Mutating a nanobody against a Bacillota helix-turn-helix protein

The target is a helix-turn-helix domain-containing protein from Bacillota.

Target sequence: MSVAKEIKTYLTANDIKQKWLANKIGIDCDKLSQSLNDKRKLDTEEFAKITIALNVPADTFIKKRDSD

Starting nanobody, numbered sequentially rather than by an antibody scheme: QVQLQESGGGLVQPGGSLRLSCAASGRISSYFAMGWFRQAPGKGREFVASILLSSGSTDYTDSVKGRFTISRDNAKNTMYLQMNNLKPEDTATYYCARAVVRGNSRDEEDYDHWGQGTQVTVSS

Backbone model:
Amino acid sequence: MSVAKEIKTYLTANDIKQKWLANKIGIDCDKLSQSLNDKRKLDTEEFAKITIALNVPADTFIKKRDSD
Amino acid sequence: QVQLQESGGGLVQPGGSLRLSCAASGRISSYFAMGWFRQAPGKGREFVASILLSSGSTDYTDSVKGRFTISRDNAKNTMYLQMNNLKPEDTATYYCARAVVRGNSRDEEDYDHWGQGTQVTVSS
């Protein structure tokens, strides 16, 4: 699952509005929606702003795969 | 969806007490805080108190410390604000809100779900 899809899942699971997040990080809501639906590249700066805005560690959205 | 409904406001004399309730519908993760903000006529909305759902850790603006107590009943999904020794300057519309960042926050921009408000009037 992509980082963008992990972020979208987090927002949906916690009933967090994408419009709120877009406003918090200073990007257009349509552009954030496109990034979270893999229609637009989610770059490193936007990812960092999202983690800061939500006050979560960056690895919150990175799934670890164990050797099991 | 998260929905919030305040109750318990009213008219009270100086020195009196009120208890506000905020009933939440929908699931709220314990990583988030709930808070109370207030807005007097002609002024901006200001932070009053917050409680972190996981730990019960509280935060209060200085002007209400020792007079207001925020609490939560996890079984009822309800947050309370006990307001004692009320003063005329406490007159405002009180709003409850759910934070969308982890931890307590005084910044109203960190809250995305708001109730419609309940009026508290402190007057003789």
């Amino acid at each position: 699952m992509s980082v963008a899809k992990e972020i979208k899942t987090y927002l949906t699971a916690n009933d967090i509005k994408q419009k709120w997040l877009a406003n918090k990080i200073g990007i257009d809501c349509d552009k954030l929606s496109q990034s979270l639906n893999d229609k637009r590249k989610l770059d490193t700066e936007e990812f960092a702003k999202i983690t800061i805005a939500l006050n979560v560690p960056a690895d919150t959205f990175i799934k670890k795969r164990d050797s099991d | 969806q998260v929905q919030l409904q305040e109750s318990g406001g009213g008219l009270v004399q100086p020195g009196g007490s009120l208890r506000l309730s905020c009933a939440a519908s929908g699931r709220i993760s314990s990583y988030f805080a709930m808070g109370w903000f207030r807005q007097a006529p002609g002024k901006g909305r200001e932070f009053v108190a917050s409680i972190l759902l996981s730990s019960g850790s509280t935060d209060y603006t200085d002007s209400v410390k020792g007079r207001f107590t925020i609490s939560r009943d996890n079984a009822k999904n309800t947050m309370y604000l006990q307001m004692n020794n009320l003063k005329p300057e406490d007159t405002a519309t009180y709003y409850c809100a759910r934070a969308v960042v982890r931890g307590n926050s005084r910044d109203e921009e960190d809250y995305d779900h708001w109730g419609q408000g309940t009026q508290v009037t402190v007057s003789s």

All structures and outcomes here are computed predictions, not measurements.

Q: What do Y31R in CDR1 and R102V in CDR3 do for the starting nanobody?

A: The pair is predicted to be advantageous, and this variant becomes the reference, the design that further mutations build on. The start has no reliable placement on the target. Now Val102 hydrogen bonds through its backbone to target Asn55 and the backbone of Leu54, while Arg31 grazes target Tyr10 and Asn14. Valine favors an extended backbone, which may suit this pairing, but neither mutation is tested alone.

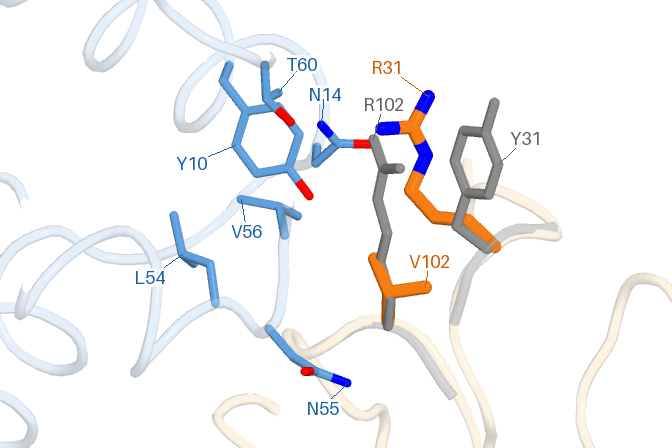
R102V and Y31R near target Tyr10, Asn14, Leu54 and Asn55, with old side chains gray, new ones orange and target residues blue. Only one of the repeated predictions is pictured each time, with dashes for its possible hydrogen bonds; a bond that most other predictions lack is treated as absent in the text.

Q: How does F32R in CDR1 fare?

A: It is predicted to be severely damaging. Phe32 rests against target Asn14, and with arginine there is no dependable pose. A flexible, charged side chain probably cannot replace the flat ring against this helix.

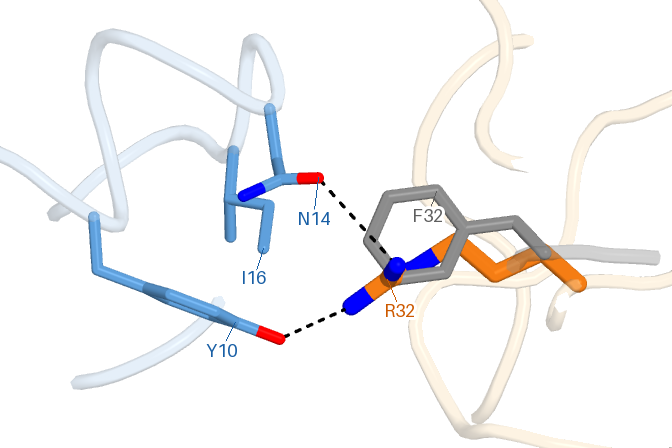
F32R beside target Tyr10, Asn14 and Ile16.

Q: What about R98Q, V101M and Y111F, all in CDR3?

A: The prediction is strongly damaging, with no clear binding arrangement left. In the reference, Arg98 hydrogen bonds to the target backbone at Asn14 and Asp15, Val101 lies against target Trp20 and Leu54, and Tyr111 brushes that tryptophan. Glutamine may fall short of the backbone, and methionine may crowd the space valine fills.

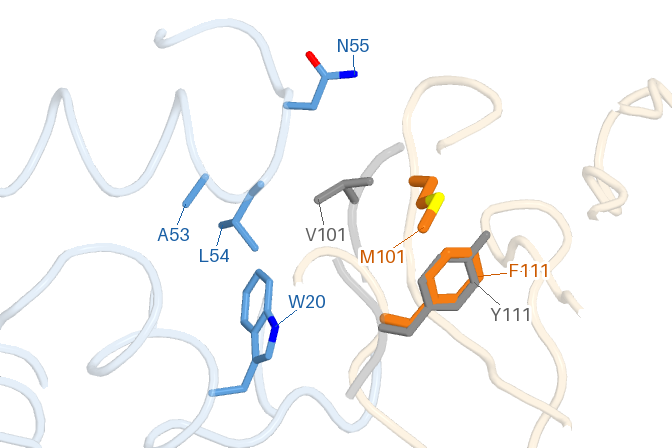
V101M and Y111F, laid onto the reference pose, near target Trp20 and Leu54.

Q: What happens with R31D and V102I?

A: Together they are predicted to be damaging, and the placement becomes uncertain. Aspartate reverses the charge near target Tyr10 and Asn14, while isoleucine adds bulk near target Leu54 and Asn55. Since Arg31 makes only glancing contact and Val102 bonds through its backbone, the contacts offer no clear explanation.

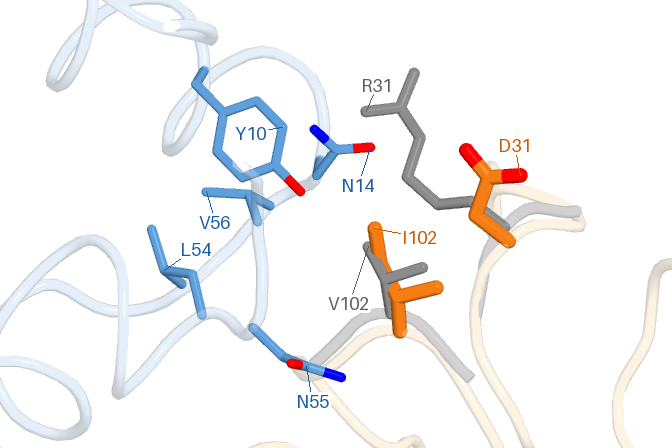
V102I and R31D with target Tyr10, Asn14, Leu54 and Asn55.

Q: And if V102I comes with F32I and D107E in CDR3?

A: This variant is expected to be very damaging and has no convincing pose. It removes the ring lying on target Asn14, enlarges residue 102 and lengthens an acid that skims target Lys24. Losing Phe32 is a plausible cause, given F32R, though the other mutations may contribute.

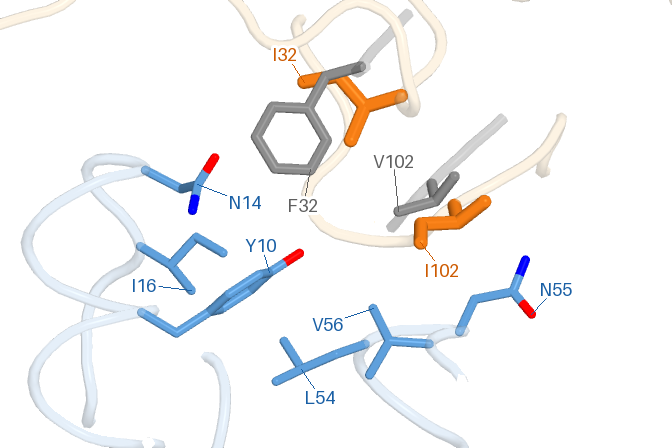
V102I and F32I near target Asn14, Ile16, Leu54 and Asn55.

Q: Where do R98M and E109L in CDR3 lead?

A: They are predicted to be heavily damaging, leaving the complex poorly defined. Methionine cannot donate the hydrogen bonds that Arg98 gives the target backbone. Glu109 bonds to target Trp20 through its own backbone, which leucine could also do, so suspicion falls more on R98M.

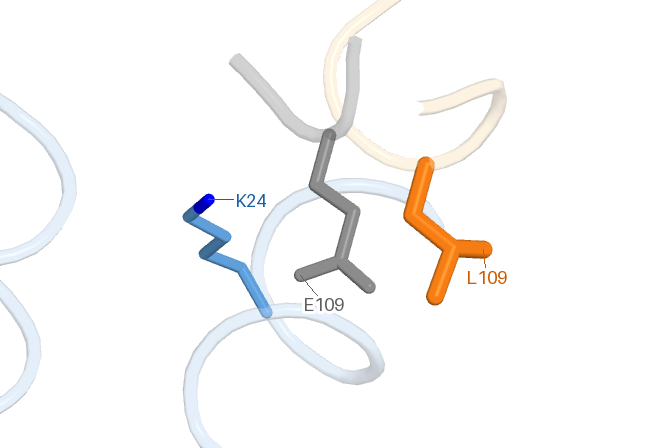
E109L beside target Lys24.

Q: What comes of trimming two side chains, with R31A and V100G?

A: The computed effect is severely damaging, and no trustworthy pose remains. Arg31 only grazes the target, but Val100 in CDR3 nestles against target Ile16 and Trp20. Glycine offers no side chain to cover them and may also loosen the loop.

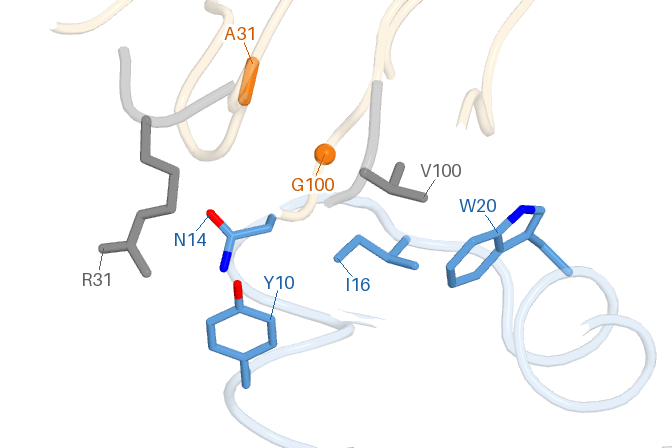
V100G and R31A, overlaid on the reference pose, with target Tyr10, Asn14, Ile16 and Trp20.

Q: What about larger side chains, with V100L and V101Y?

A: These are predicted to be damaging. The two valines cover target Ile16, Trp20 and Leu54, and their replacements find no assured fit. This hydrophobic patch may have little room for extra bulk.

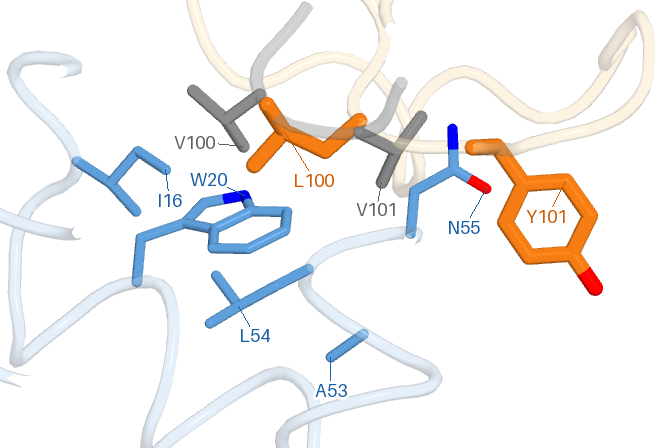
V100L and V101Y near target Ile16, Trp20 and Leu54.

Q: What does R98L do by itself?

A: It is predicted to be strongly damaging, with no reliable placement. Leucine is shorter and nonpolar, unable to reproduce arginine's bonds to the target backbone at Asn14 and Asp15. This single mutation shows that Arg98 matters, probably because exposed backbone carbonyls suit a long hydrogen bond donor.

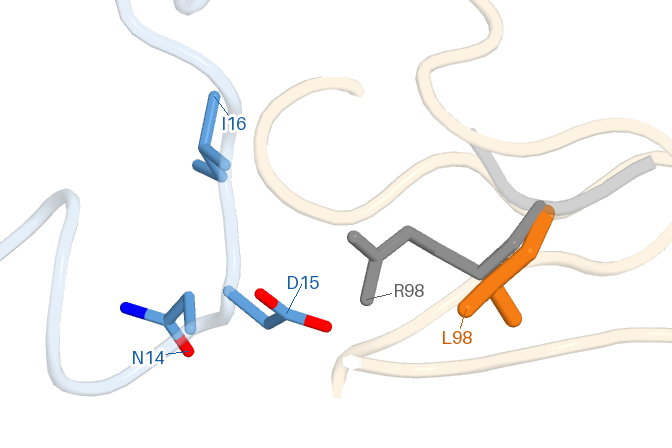
R98L, laid onto the reference pose, beside target Asn14, Asp15 and Ile16.

Q: How do V100T, D107E and D112A in CDR3 fare?

A: The combination comes out as very damaging in the prediction, and the pose is uncertain. In the reference, Asp112 leans on target Trp20 and hydrogen bonds with target Lys17 through both its backbone and its side chain. Alanine removes that carboxylate, threonine puts a hydroxyl by target Ile16 and Trp20, and glutamate extends the acid near target Lys24. Their effects cannot be separated.

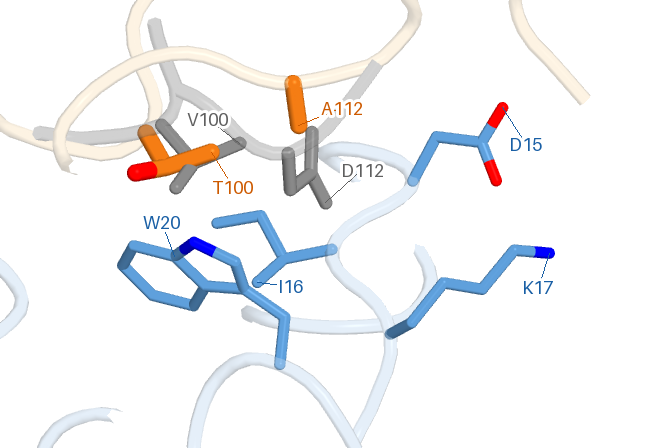
V100T and D112A with target Ile16, Lys17 and Trp20.

Q: What is the effect of D112E alone?

A: It is predicted to be advantageous, and it joins Y31R and R102V in the reference. Glu112 keeps the hydrogen bond to the backbone of target Lys17 and the contact with target Trp20, and now also lies against Lys17. The extra methylene may let it settle more snugly. That apparently outweighs losing both the bond from its own backbone and the contact between framework Val2 and target Asp15.

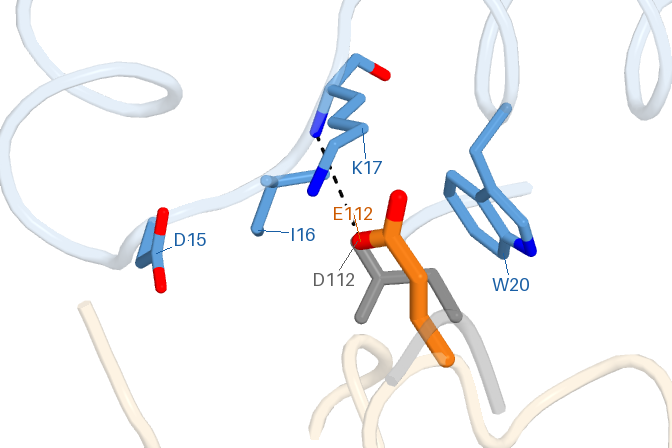
D112E beside target Asp15, Lys17 and Trp20.

Q: What follows from V100D and V101A?

A: They are predicted to be severely damaging, and the nanobody has no settled position. Aspartate brings a charge to target Ile16 and Trp20, where burial is likely costly, while alanine offers less surface to target Trp20 and Leu54.

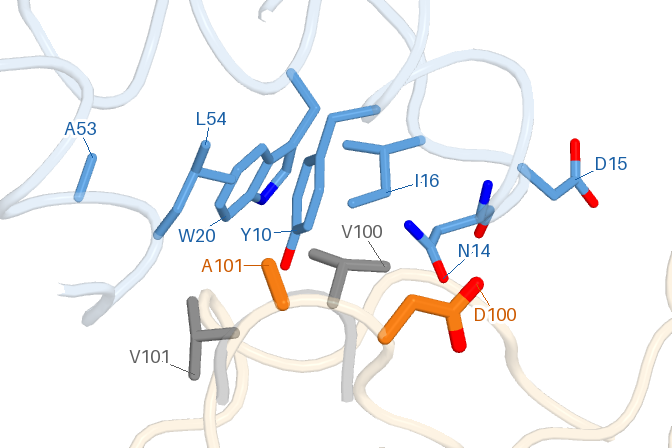
V101A and V100D, overlaid on the reference pose, near target Ile16, Trp20 and Leu54.

Q: How about R31T, V102N and E112S?

A: A strongly damaging effect is predicted, without a credible pose. Besides its backbone bonds, Val102 touches target Val56 in this reference, a nonpolar contact that asparagine may suit poorly. Serine is probably too short to copy Glu112 at target Lys17 and Trp20. Arg31 has only a faint contact with target Tyr10 to lose.

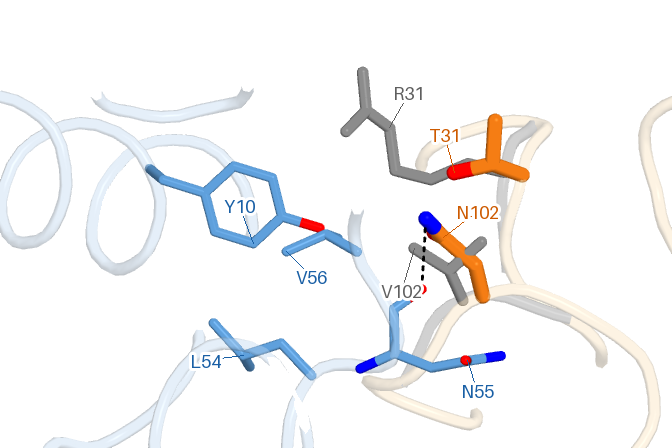
V102N and R31T with target Tyr10, Leu54, Asn55 and Val56.

Q: What does V101S do on its own?

A: It is expected to be highly damaging. Val101 sits against target Trp20 and Leu54, and the smaller, polar serine leaves no dependable arrangement. Along with the variants carrying methionine, tyrosine and alanine, this suggests a preference for a compact hydrophobic side chain of valine's size.

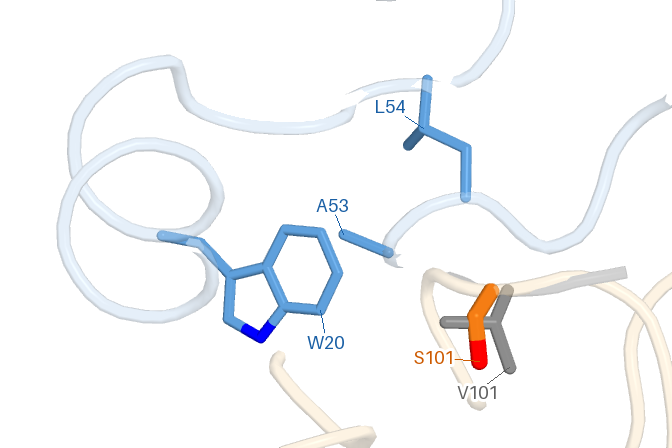
V101S beside target Trp20, Ala53 and Leu54.

Q: What happens with V100T, V101T and D110N in CDR3?

A: The trio is predicted to be severely damaging, and the placement is again unclear. Each mutation roughly preserves shape while changing chemistry. The threonines bring hydroxyls to target Ile16, Trp20 and Leu54, and asparagine removes the charge behind Asp110's salt bridge to target Lys24. Shape alone seems insufficient for at least one of these positions.

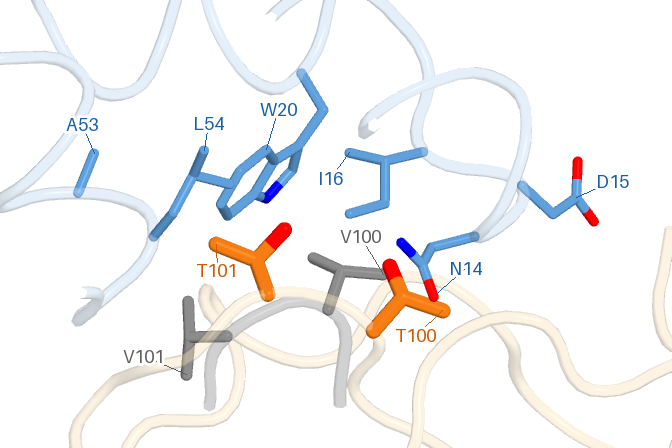
V101T and V100T, laid onto the reference pose, near target Ile16, Trp20 and Leu54.

Q: What do V100N, S105T and E109G in CDR3 bring?

A: They are predicted to be strongly advantageous, and all three enter the reference. Asn100 rests on target Ile16 and Trp20 as valine did, so this position need not be hydrophobic. Gly109 keeps the backbone hydrogen bond to target Trp20, residue 105 makes no lasting contact before or after, and Val101 loses its contact with that tryptophan. These contacts do not explain the gain. Asparagine and glycine may ease the loop's conformation, but no single mutation can take the credit.

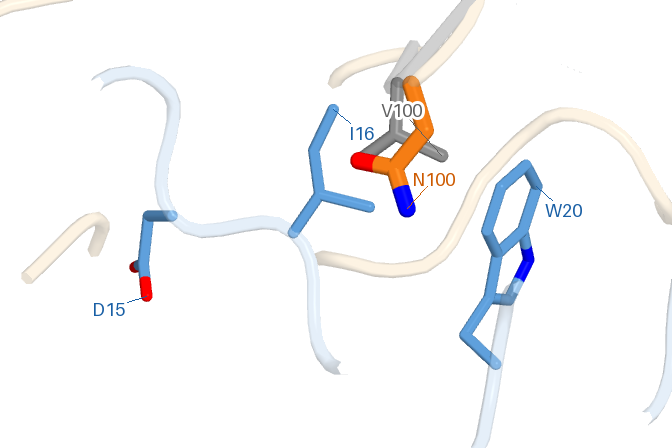
V100N beside target Asp15, Ile16 and Trp20.

This variant is the best overall, predicted to be far better than the start. It carries Y31R, V100N, R102V, S105T, E109G and D112E.

Final sequence: QVQLQESGGGLVQPGGSLRLSCAASGRISSRFAMGWFRQAPGKGREFVASILLSSGSTDYTDSVKGRFTISRDNAKNTMYLQMNNLKPEDTATYYCARANVVGNTRDEGDYEHWGQGTQVTVSS

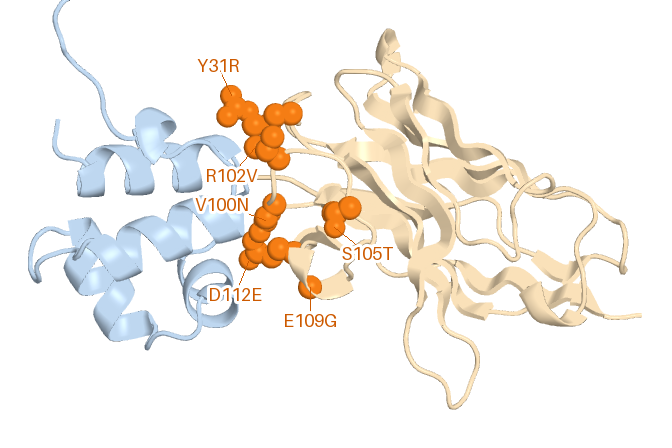
The whole final complex, with the target pale blue, the nanobody pale orange and side chains that differ from the start as orange spheres.

The predictions favor an interface carried mainly by CDR3. Compact side chains cover the target's hydrophobic residues: Asn100 on target Ile16 and Trp20, Val101 on target Leu54, and Val102 on target Val56. The nanobody's backbone adds hydrogen bonds from Val102 to target Leu54 and Asn55, and from Gly109 to target Trp20.

Around that center, they favor an aromatic ring at 32 against target Asn14, arginine at 98 to reach that residue's backbone, and glutamate over aspartate at 112 for target Lys17 and Trp20. Asp107 and Asp110 form salt bridges with target Lys24, and Val2 and His113 hold target Asp15, though none of these is tested alone.

The clearest things to avoid are arginine at 32, leucine at 98 and serine at 101. Combined mutations also argue, less directly, against resizing the valines at 101 and 102, putting glycine, aspartate, threonine or leucine at 100, or removing the acids at 110 and 112.